Side-chain changes in a minibinder designed against TnpV

Target, the TnpV protein from Eubacteriales (possibly a single domain of it): MRLSYGYRPLRRDYLREYKPGLWMVLVNSGKLADHLKGIERMAEQRVDTLLPQLMKAAGVTEELKARDQMAWVGLVNYCWARADEIILADLVYA

Starting design, a minibinder of 63 residues: SLEQILAMLDAWARIERLNRRLLGKRRAAGAPPEELARLRRSVEEAKEQIEYLIRRYEEEVSQ

Predicted complex (target, then binder):
């Protein structure tokens, strides 16, 4: 399993398609890789902080897992989708 | 169902990745051995569940 959350290629594709001016400036200045790595690092740090907070608030616990595994699965996936949505909106597709 | 198995795989993959990343950060920060051991156990649990669920998925598609 990769340790990354996959945000770098998403940012690259977003810039290329929706921000062609910034894309050209970054490519021509040789700074594209640094930009993508910076966005990736920031996004990953925010997911690492936000996801546990959302899971705690939603009641994702060992007790729930033991009592109702499919509910636990649903909440984990919901919290991931929520965190991902926030990070995409705030950083990756900004 | 196959949909349920895939949902379980998604959840465990997300838990595994989060805990592996946290383990690395806590180890670099000098976290207590019992905290690191707890994180390692969580990662191993997720890996075991993922391996089991992949087998369950393959059994279901074979029927």
């Amino acid at each position: 399993m990769r340790l990354s959350y996959g945000y770098r290629p998403l940012r690259r594709d977003y810039l290329r398609e929706y921000k062609p001016g910034l894309w050209m400036v970054l490519v021509n200045s040789g700074k594209l890789a640094d930009h993508l790595k910076g966005i990736e690092r920031m996004a990953e740090q925010r997911v690492d902080t936000l996801l546990p907070q959302l899971m705690k608030a939603a009641g994702v616990t060992e007790e729930l897992k033991a009592r109702d595994q499919m509910a636990w699965v649903g909440l984990v996936n919901y919290c991931w989708a929520r965190a991902d949505e926030i990070i995409l909106a705030d950083l990756v597709y900004a | 169902s196959l949909e349920q198995i895939l949902a379980m795989l998604d959840a465990w993959a997300r838990i595994e990745r989060l805990n592996r990343r946290l383990l690395g950060k806590r180890r670099a920060a000098g976290a207590p051995p019992e905290e690191l051991a707890r994180l390692r156990r969580s990662v191993e649990e997720a890996k075991e569940q993922i391996e089991y669920l992949i087998r369950r998925y393959e059994e279901e598609v074979s029927q």

The site on the target combines an N-terminal loop, R2 to Y5, with helical residues from E44 to W80. All structures and binding effects described here come from computation, and none has been measured in the laboratory.

The binder presents mainly its first helix. Its Q4, M8, A11, W12 and I15 cover a largely nonpolar target surface that includes M55, M70, W72, V73 and V76, while its R14 meets target N77 and W80. Further along, binder R17, R20 and R21 reach the loop, L18 rests on target L51 and P52, and R21 and K25 pair with target acids. E45 contributes from the binder's second helix. Each mutant is made from, and compared with, the baseline, meaning the best design up to that point.

The mutant E45Y is, by prediction, a much worse binder than the starting design. Binder E45 forms a salt bridge with target K65, although it also lies near the like charge of target E62. Tyrosine only grazes K65, and binder R21 loses its packing against target L3. The salt bridge appears to be worth more than any relief from repulsion, though the bulky ring may carry its own cost.

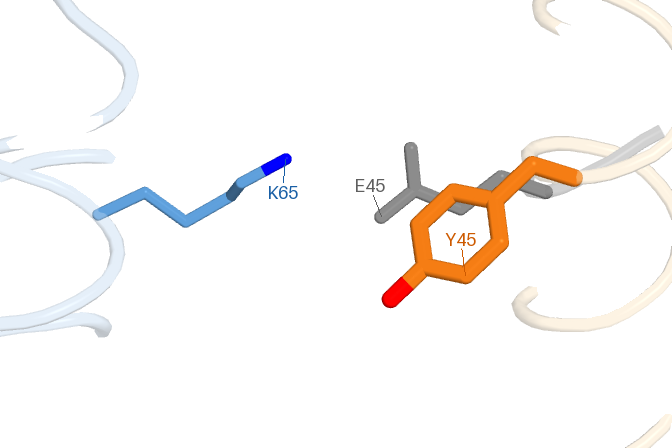
E45Y beside target K65, with the old side chain in gray, the new one in orange and target residues in blue. Throughout, dashed lines are the polar contacts of just the one model drawn; the text counts only contacts that most of the models share.

When A11M is introduced, the predicted complex is far weaker. Binder A11 sits against target V73 and V76, with a backbone-mediated hydrogen bond to target N77. The mutant cannot be placed on the target with confidence. A methyl group suits such a close approach, and methionine probably needs more room than the valines leave.

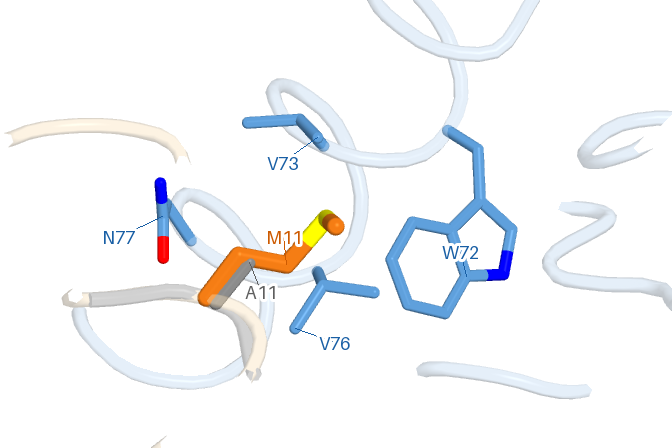
A11M overlaid on the baseline pose, with target W72, V73, V76 and N77.

With R17V, N19S and R27T in place, the binder is predicted to outperform the baseline. Binder R17 lies on target L3 and Y5 and hydrogen bonds to the backbone of S4; valine gives up that bond and nestles against R2, S4 and Y5. Binder R14 also loses its hydrogen bond to target N77, while positions 19 and 27 make no lasting contact before or after. A compact nonpolar side chain may suit the loop, but its effect is not isolated. All three changes enter the baseline.

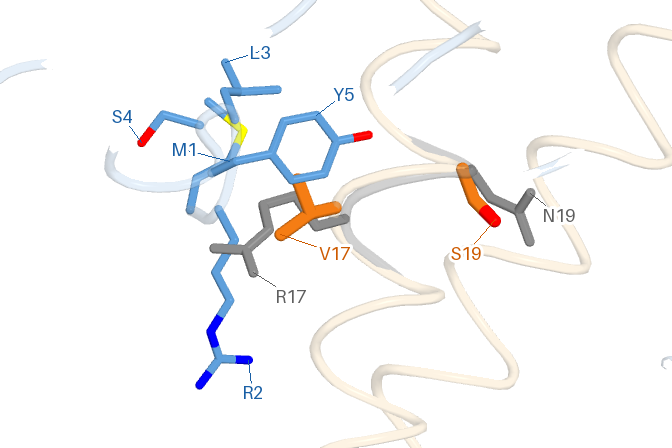
R17V and N19S, with the target segment from M1 to Y5.

The combination of A13S, R21H and E58R is probably a better binder, as modelled. Binder R21 forms salt bridges with target E44 and D48 and a hydrogen bond to the backbone of L3. Histidine gives these up but still lies against Y5, E44 and D48, and hydrogen bonds to D48. Binder L18 gains contact with target D48 and a backbone-mediated hydrogen bond to Y5, whereas binder R20 leaves target M1 and binder K25 loses its salt bridge to D48. The shorter side chain may let the helix settle closer, although positions 13 and 58, which stay off the target, could also contribute. All three changes are carried forward.

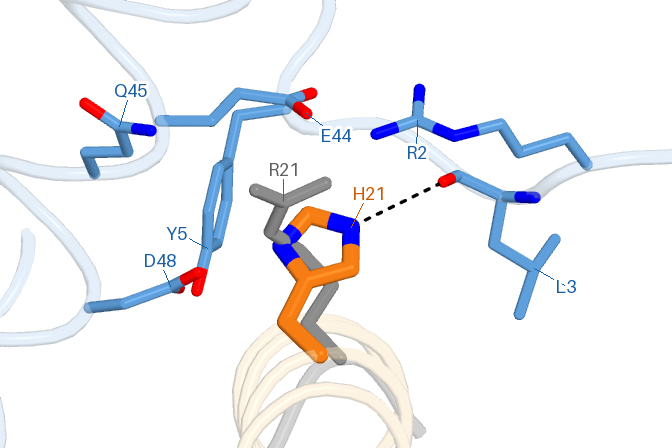
R21H, with target R2, L3, Y5, E44, Q45 and D48.

Introducing Q4H, E16I and V17I gives a far weaker computed complex. In the baseline, binder Q4 touches target M70, E16 touches target L3, and V17 now lies along target L3, S4 and Y5. No reliable arrangement emerges for the mutant, so the loss cannot be traced to a particular contact or change.

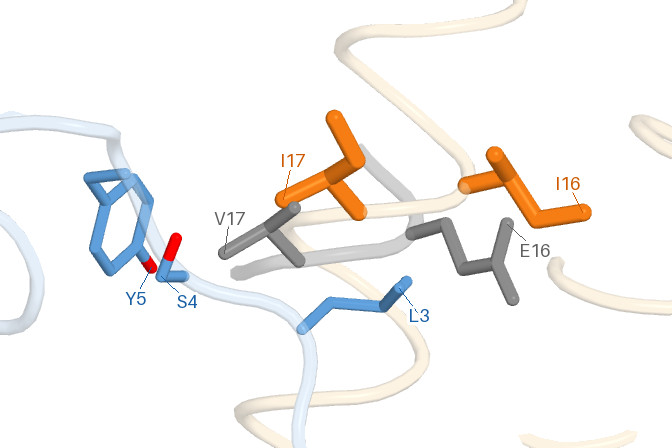
V17I and E16I, with target L3, S4 and Y5.

Carrying R14G, the binder is predicted to fall far short of the baseline. Binder R14 lies against target W80, an aromatic surface well suited to arginine's long chain and flat, charged tip. The glycine mutant has no dependable pose. Glycine removes the side chain and also tends to destabilize helices, and either effect could be responsible.

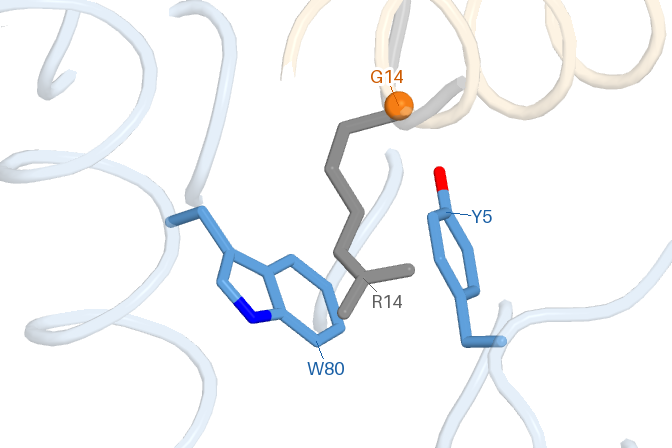
R14G overlaid on the baseline pose, with target Y5 and W80.

The mutant with M8R, E16L and R41D is expected to be a much worse binder, and its position on the target is uncertain. In the baseline, binder M8 covers target M70 and V73, E16 touches target L3, and R41 makes no persistent contact. Placing a charge on the nonpolar M70 and V73 surface is a plausible cause, though the other changes may share the cost.

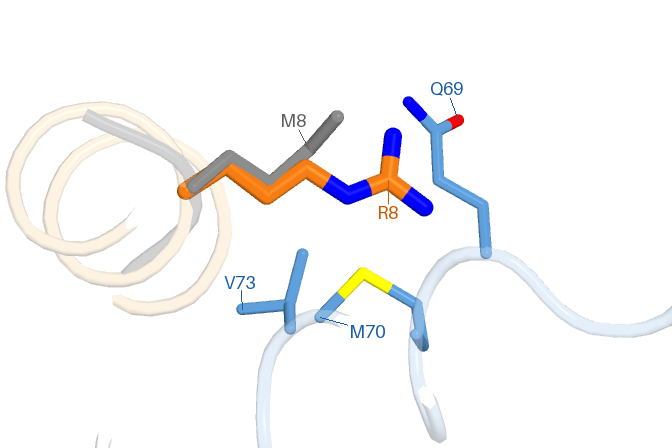
M8R overlaid on the baseline pose, with target Q69, M70 and V73.

When I15L, L22N and E45D are introduced, the modelled complex is much weaker and has no well-defined pose. Binder I15 normally fits against target M55, W72 and V76, L22 skims target D48, and E45 pairs with target K65. Leucine branches differently from isoleucine and aspartate has a shorter reach than glutamate, so even these conservative changes could spoil a close fit. Their effects cannot be separated here.

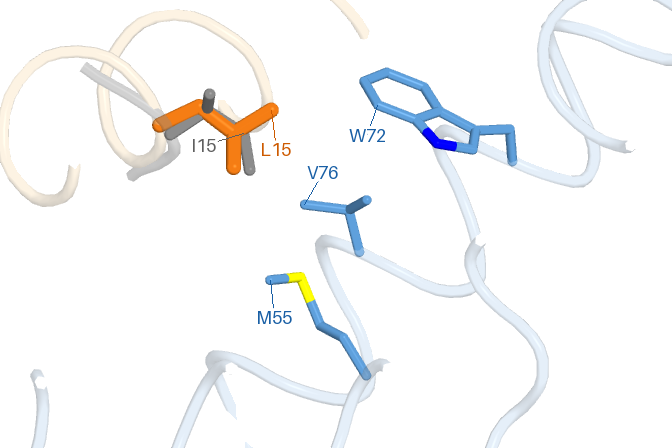
I15L, with target M55, W72 and V76.

With D10E, L18H and L22G in place, the binder underperforms the baseline by a wide predicted margin. Binder L18 lies against target D48, L51 and P52; histidine keeps L51 and a hydrogen bond to Y5, but trades D48 and P52 for W80. Binder E10 reaches target M1 and N77, and G22 loses leucine's slight contact. Binder K25 regains its salt bridge to target D48, yet H21 loses its hold on D48 and I15 leaves target M55. The pattern suggests a helix that is less well seated.

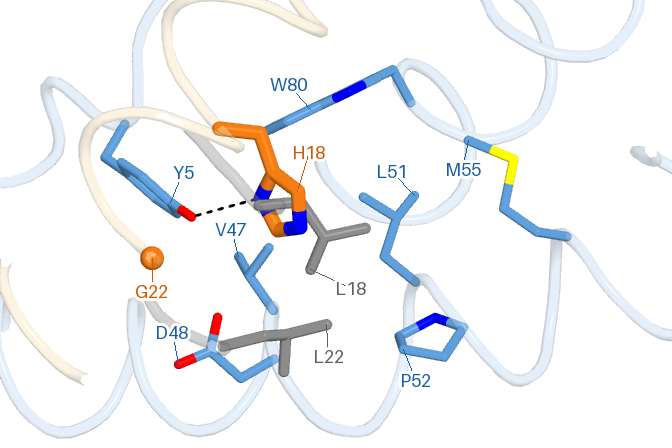
L18H and L22G, with target Y5, V47, D48, L51, P52, M55 and W80.

R14K with E45W and Q49D makes what is probably a much worse binder, for which the prediction finds no trustworthy pose. Lysine keeps the charge of binder R14 but lacks the flat group that can lie on target W80. Tryptophan cannot form the salt bridge of binder E45 with target K65, and binder Q49 only brushes target Q69 to begin with. Losing the salt bridge fits the E45Y result, but may not be the whole cause.

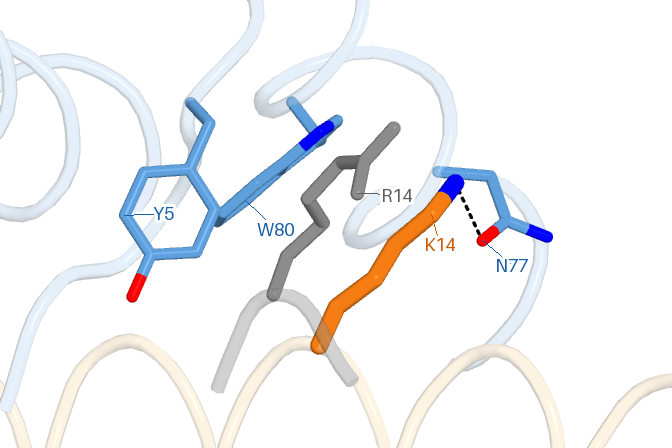
R14K, with target Y5, N77 and W80.

Once D10A, L18F and R20L are introduced, the predicted complex is far weaker. Binder F18 keeps target L51 and P52 and adds W80, but loses D48 and the hydrogen bond to Y5. Binder L20 sits more fully on target L3, and position 10 still only skims target N77. Binder H21 gains hydrogen bonds to target Y5 and E44, and K25 pairs with target D48. However, binder I15, V17 and H21 lose their packing on target M55, S4 and D48, respectively. The new polar contacts apparently do not repay the disturbed fit.

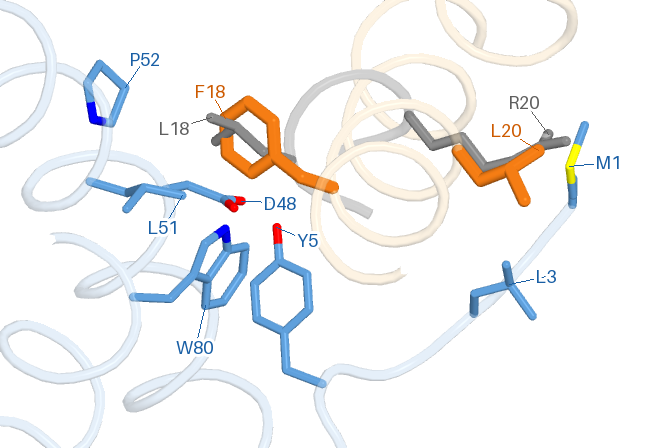
L18F and R20L, with target M1, L3, Y5, D48, L51, P52 and W80.

With A7M, D10A and E16V, the binder is computed to underperform the baseline. Binder position 7 keeps its backbone-mediated hydrogen bond to target N77, and position 10 remains marginal there. V16 retains only a trace of the contact that E16 makes with target L3. Binder I15 again leaves target M55, and L18 loses its hydrogen bond to target Y5, so a shift in seating may explain the decline.

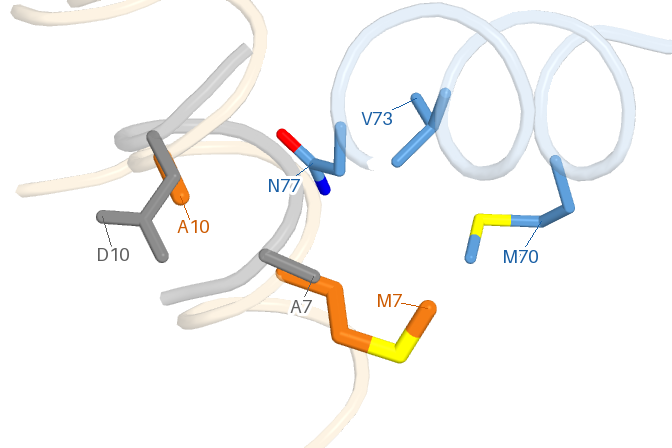
A7M and D10A, with target M70, V73 and N77.

The mutant D10R is, by prediction, a better binder. Binder D10 scarcely reaches target N77, whereas arginine lies against it, with no other contact gained or lost. Greater reach is a likely reason, and the reversed charge may also help. Glutamate reached N77 too, but its accompanying changes prevent a direct comparison. D10R joins the baseline.

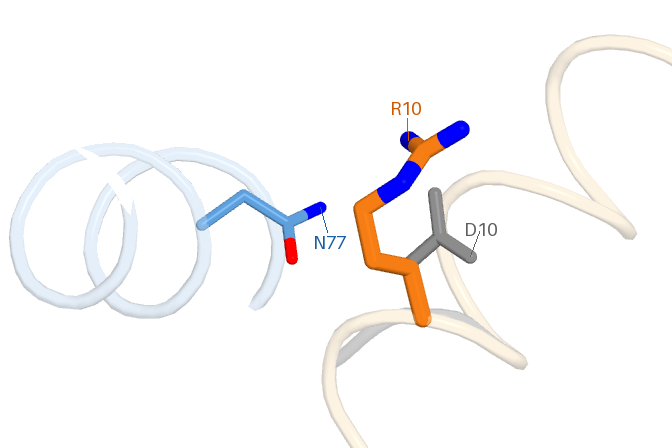
D10R, with target N77.

When E16L, L18A and E45G are introduced, the modelled complex is much weaker. Binder L16 no longer contacts target L3, G45 gives up target K65, and A18 touches only target W80 in place of Y5, D48, L51 and P52. Binder R14 gains a salt bridge to target D84 and H21 a hydrogen bond to target E44, but I15 and H21 lose their packing on target M55 and D48. Smaller, polar and aromatic replacements for L18 have now all accompanied this same disturbance, suggesting that leucine helps position the helix.

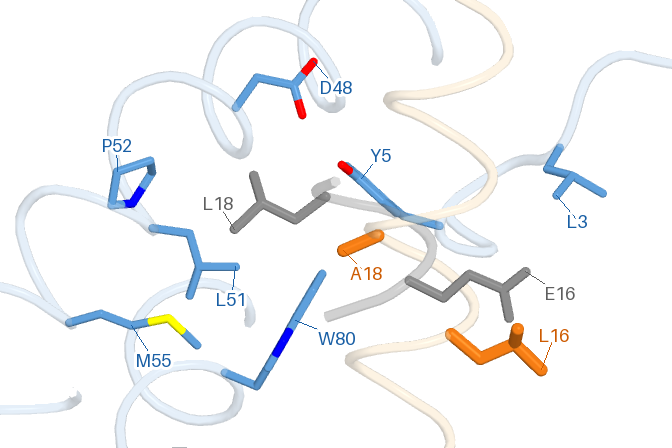
L18A and E16L, with target L3, Y5, D48, L51, P52, M55 and W80.

With A11L, L22W and Q49M in place, the binder is expected to lag far behind the baseline, and its placement is unresolved. Binder L22 and Q49 make only glancing contacts with target D48 and Q69, whereas A11 sits directly on target V73 and V76. Crowding at position 11 would agree with A11M, although the other changes are not excluded.

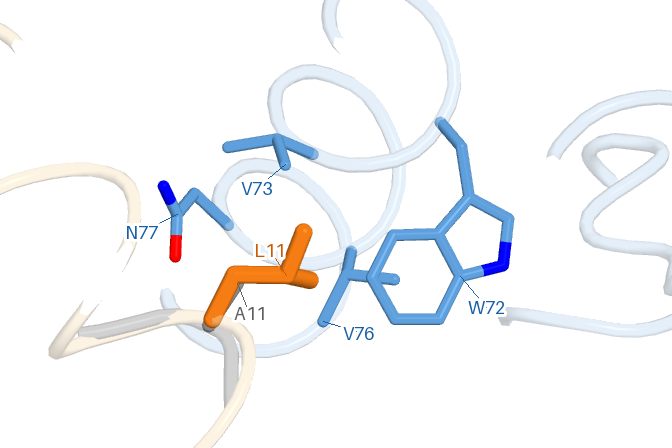
A11L overlaid on the baseline pose, with target W72, V73, V76 and N77.

The combination of W12M, I15L and E16Q is probably a far worse binder, as computed. In the baseline, binder W12 lies against target K65 and W72, I15 against target M55, W72 and V76, and E16 against target L3. The mutant adopts a different pose, in which none of these positions keeps a steady contact. Reshaping neighboring nonpolar side chains together may remove the fit that holds the original pose.

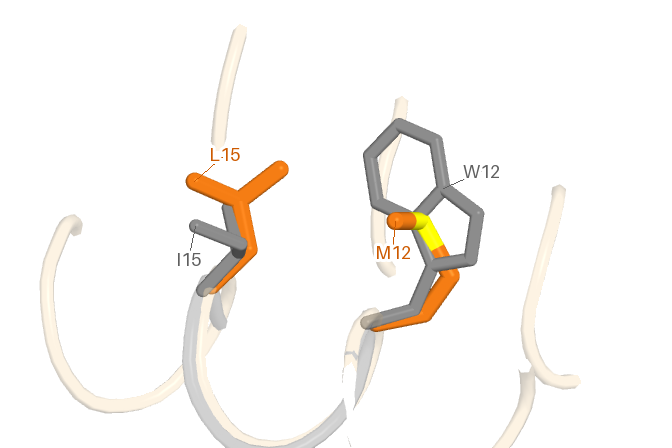
I15L and W12M, with the baseline binder overlaid on the mutant pose and no target residue near enough to draw.

When A7V, R10K and V17I are introduced, the predicted complex is essentially no different. Binder V7 and K10 preserve the contacts with target N77, and I17 still lies along target L3, S4 and Y5, although binder Q4 leaves target M70. The tolerance of V17I here points to Q4H or E16I as the likelier cause of the earlier loss. The baseline is retained.

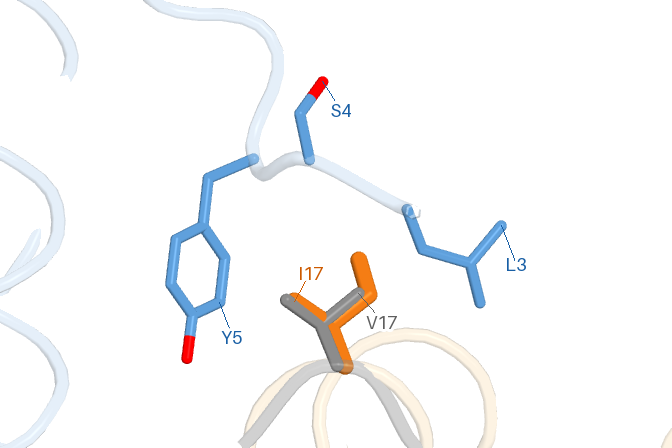
V17I, with target L3, S4 and Y5.

The best design overall carries D10R, A13S, R17V, N19S, R21H, R27T and E58R. It is predicted to bind far better than the starting design, and its interface is modelled with confidence.

Final design: SLEQILAMLRAWSRIEVLSRHLLGKRTAAGAPPEELARLRRSVEEAKEQIEYLIRRYREEVSQ

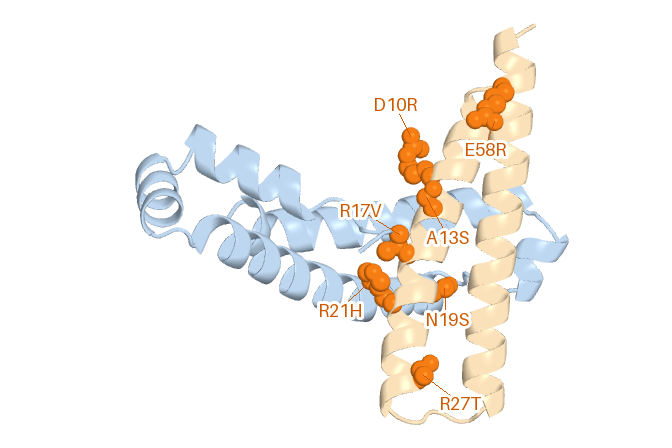
The whole final complex, with the target in pale blue, the binder in pale orange and side chains that differ from the start as orange spheres.

For this target, the predictions favor a helix with a closely fitted nonpolar face. Binder position 11 needs a small side chain such as alanine against target V73 and V76. Around it, the favored binder residues are M8 on target M70 and V73, W12 on K65 and W72, I15 on M55, W72 and V76, and L18 on L51 and P52, though these four were only changed in combinations. Beside the target's N-terminal loop, valine or isoleucine suits binder position 17, and the best design has histidine at 21, against target Y5, E44 and D48.

Among the binder's charged residues, the predictions favor arginine at 14 over target W80, a long basic side chain at 10 beside target N77, and glutamate at 45 to pair with target K65. They disfavor bulk at 11, glycine at 14 and loss of the salt bridge at 45. Less certainly, they argue against charge at 8 and against replacing E16, which touches target L3. Extra polar contacts do not appear to compensate when binder I15 and L18 lose their fit.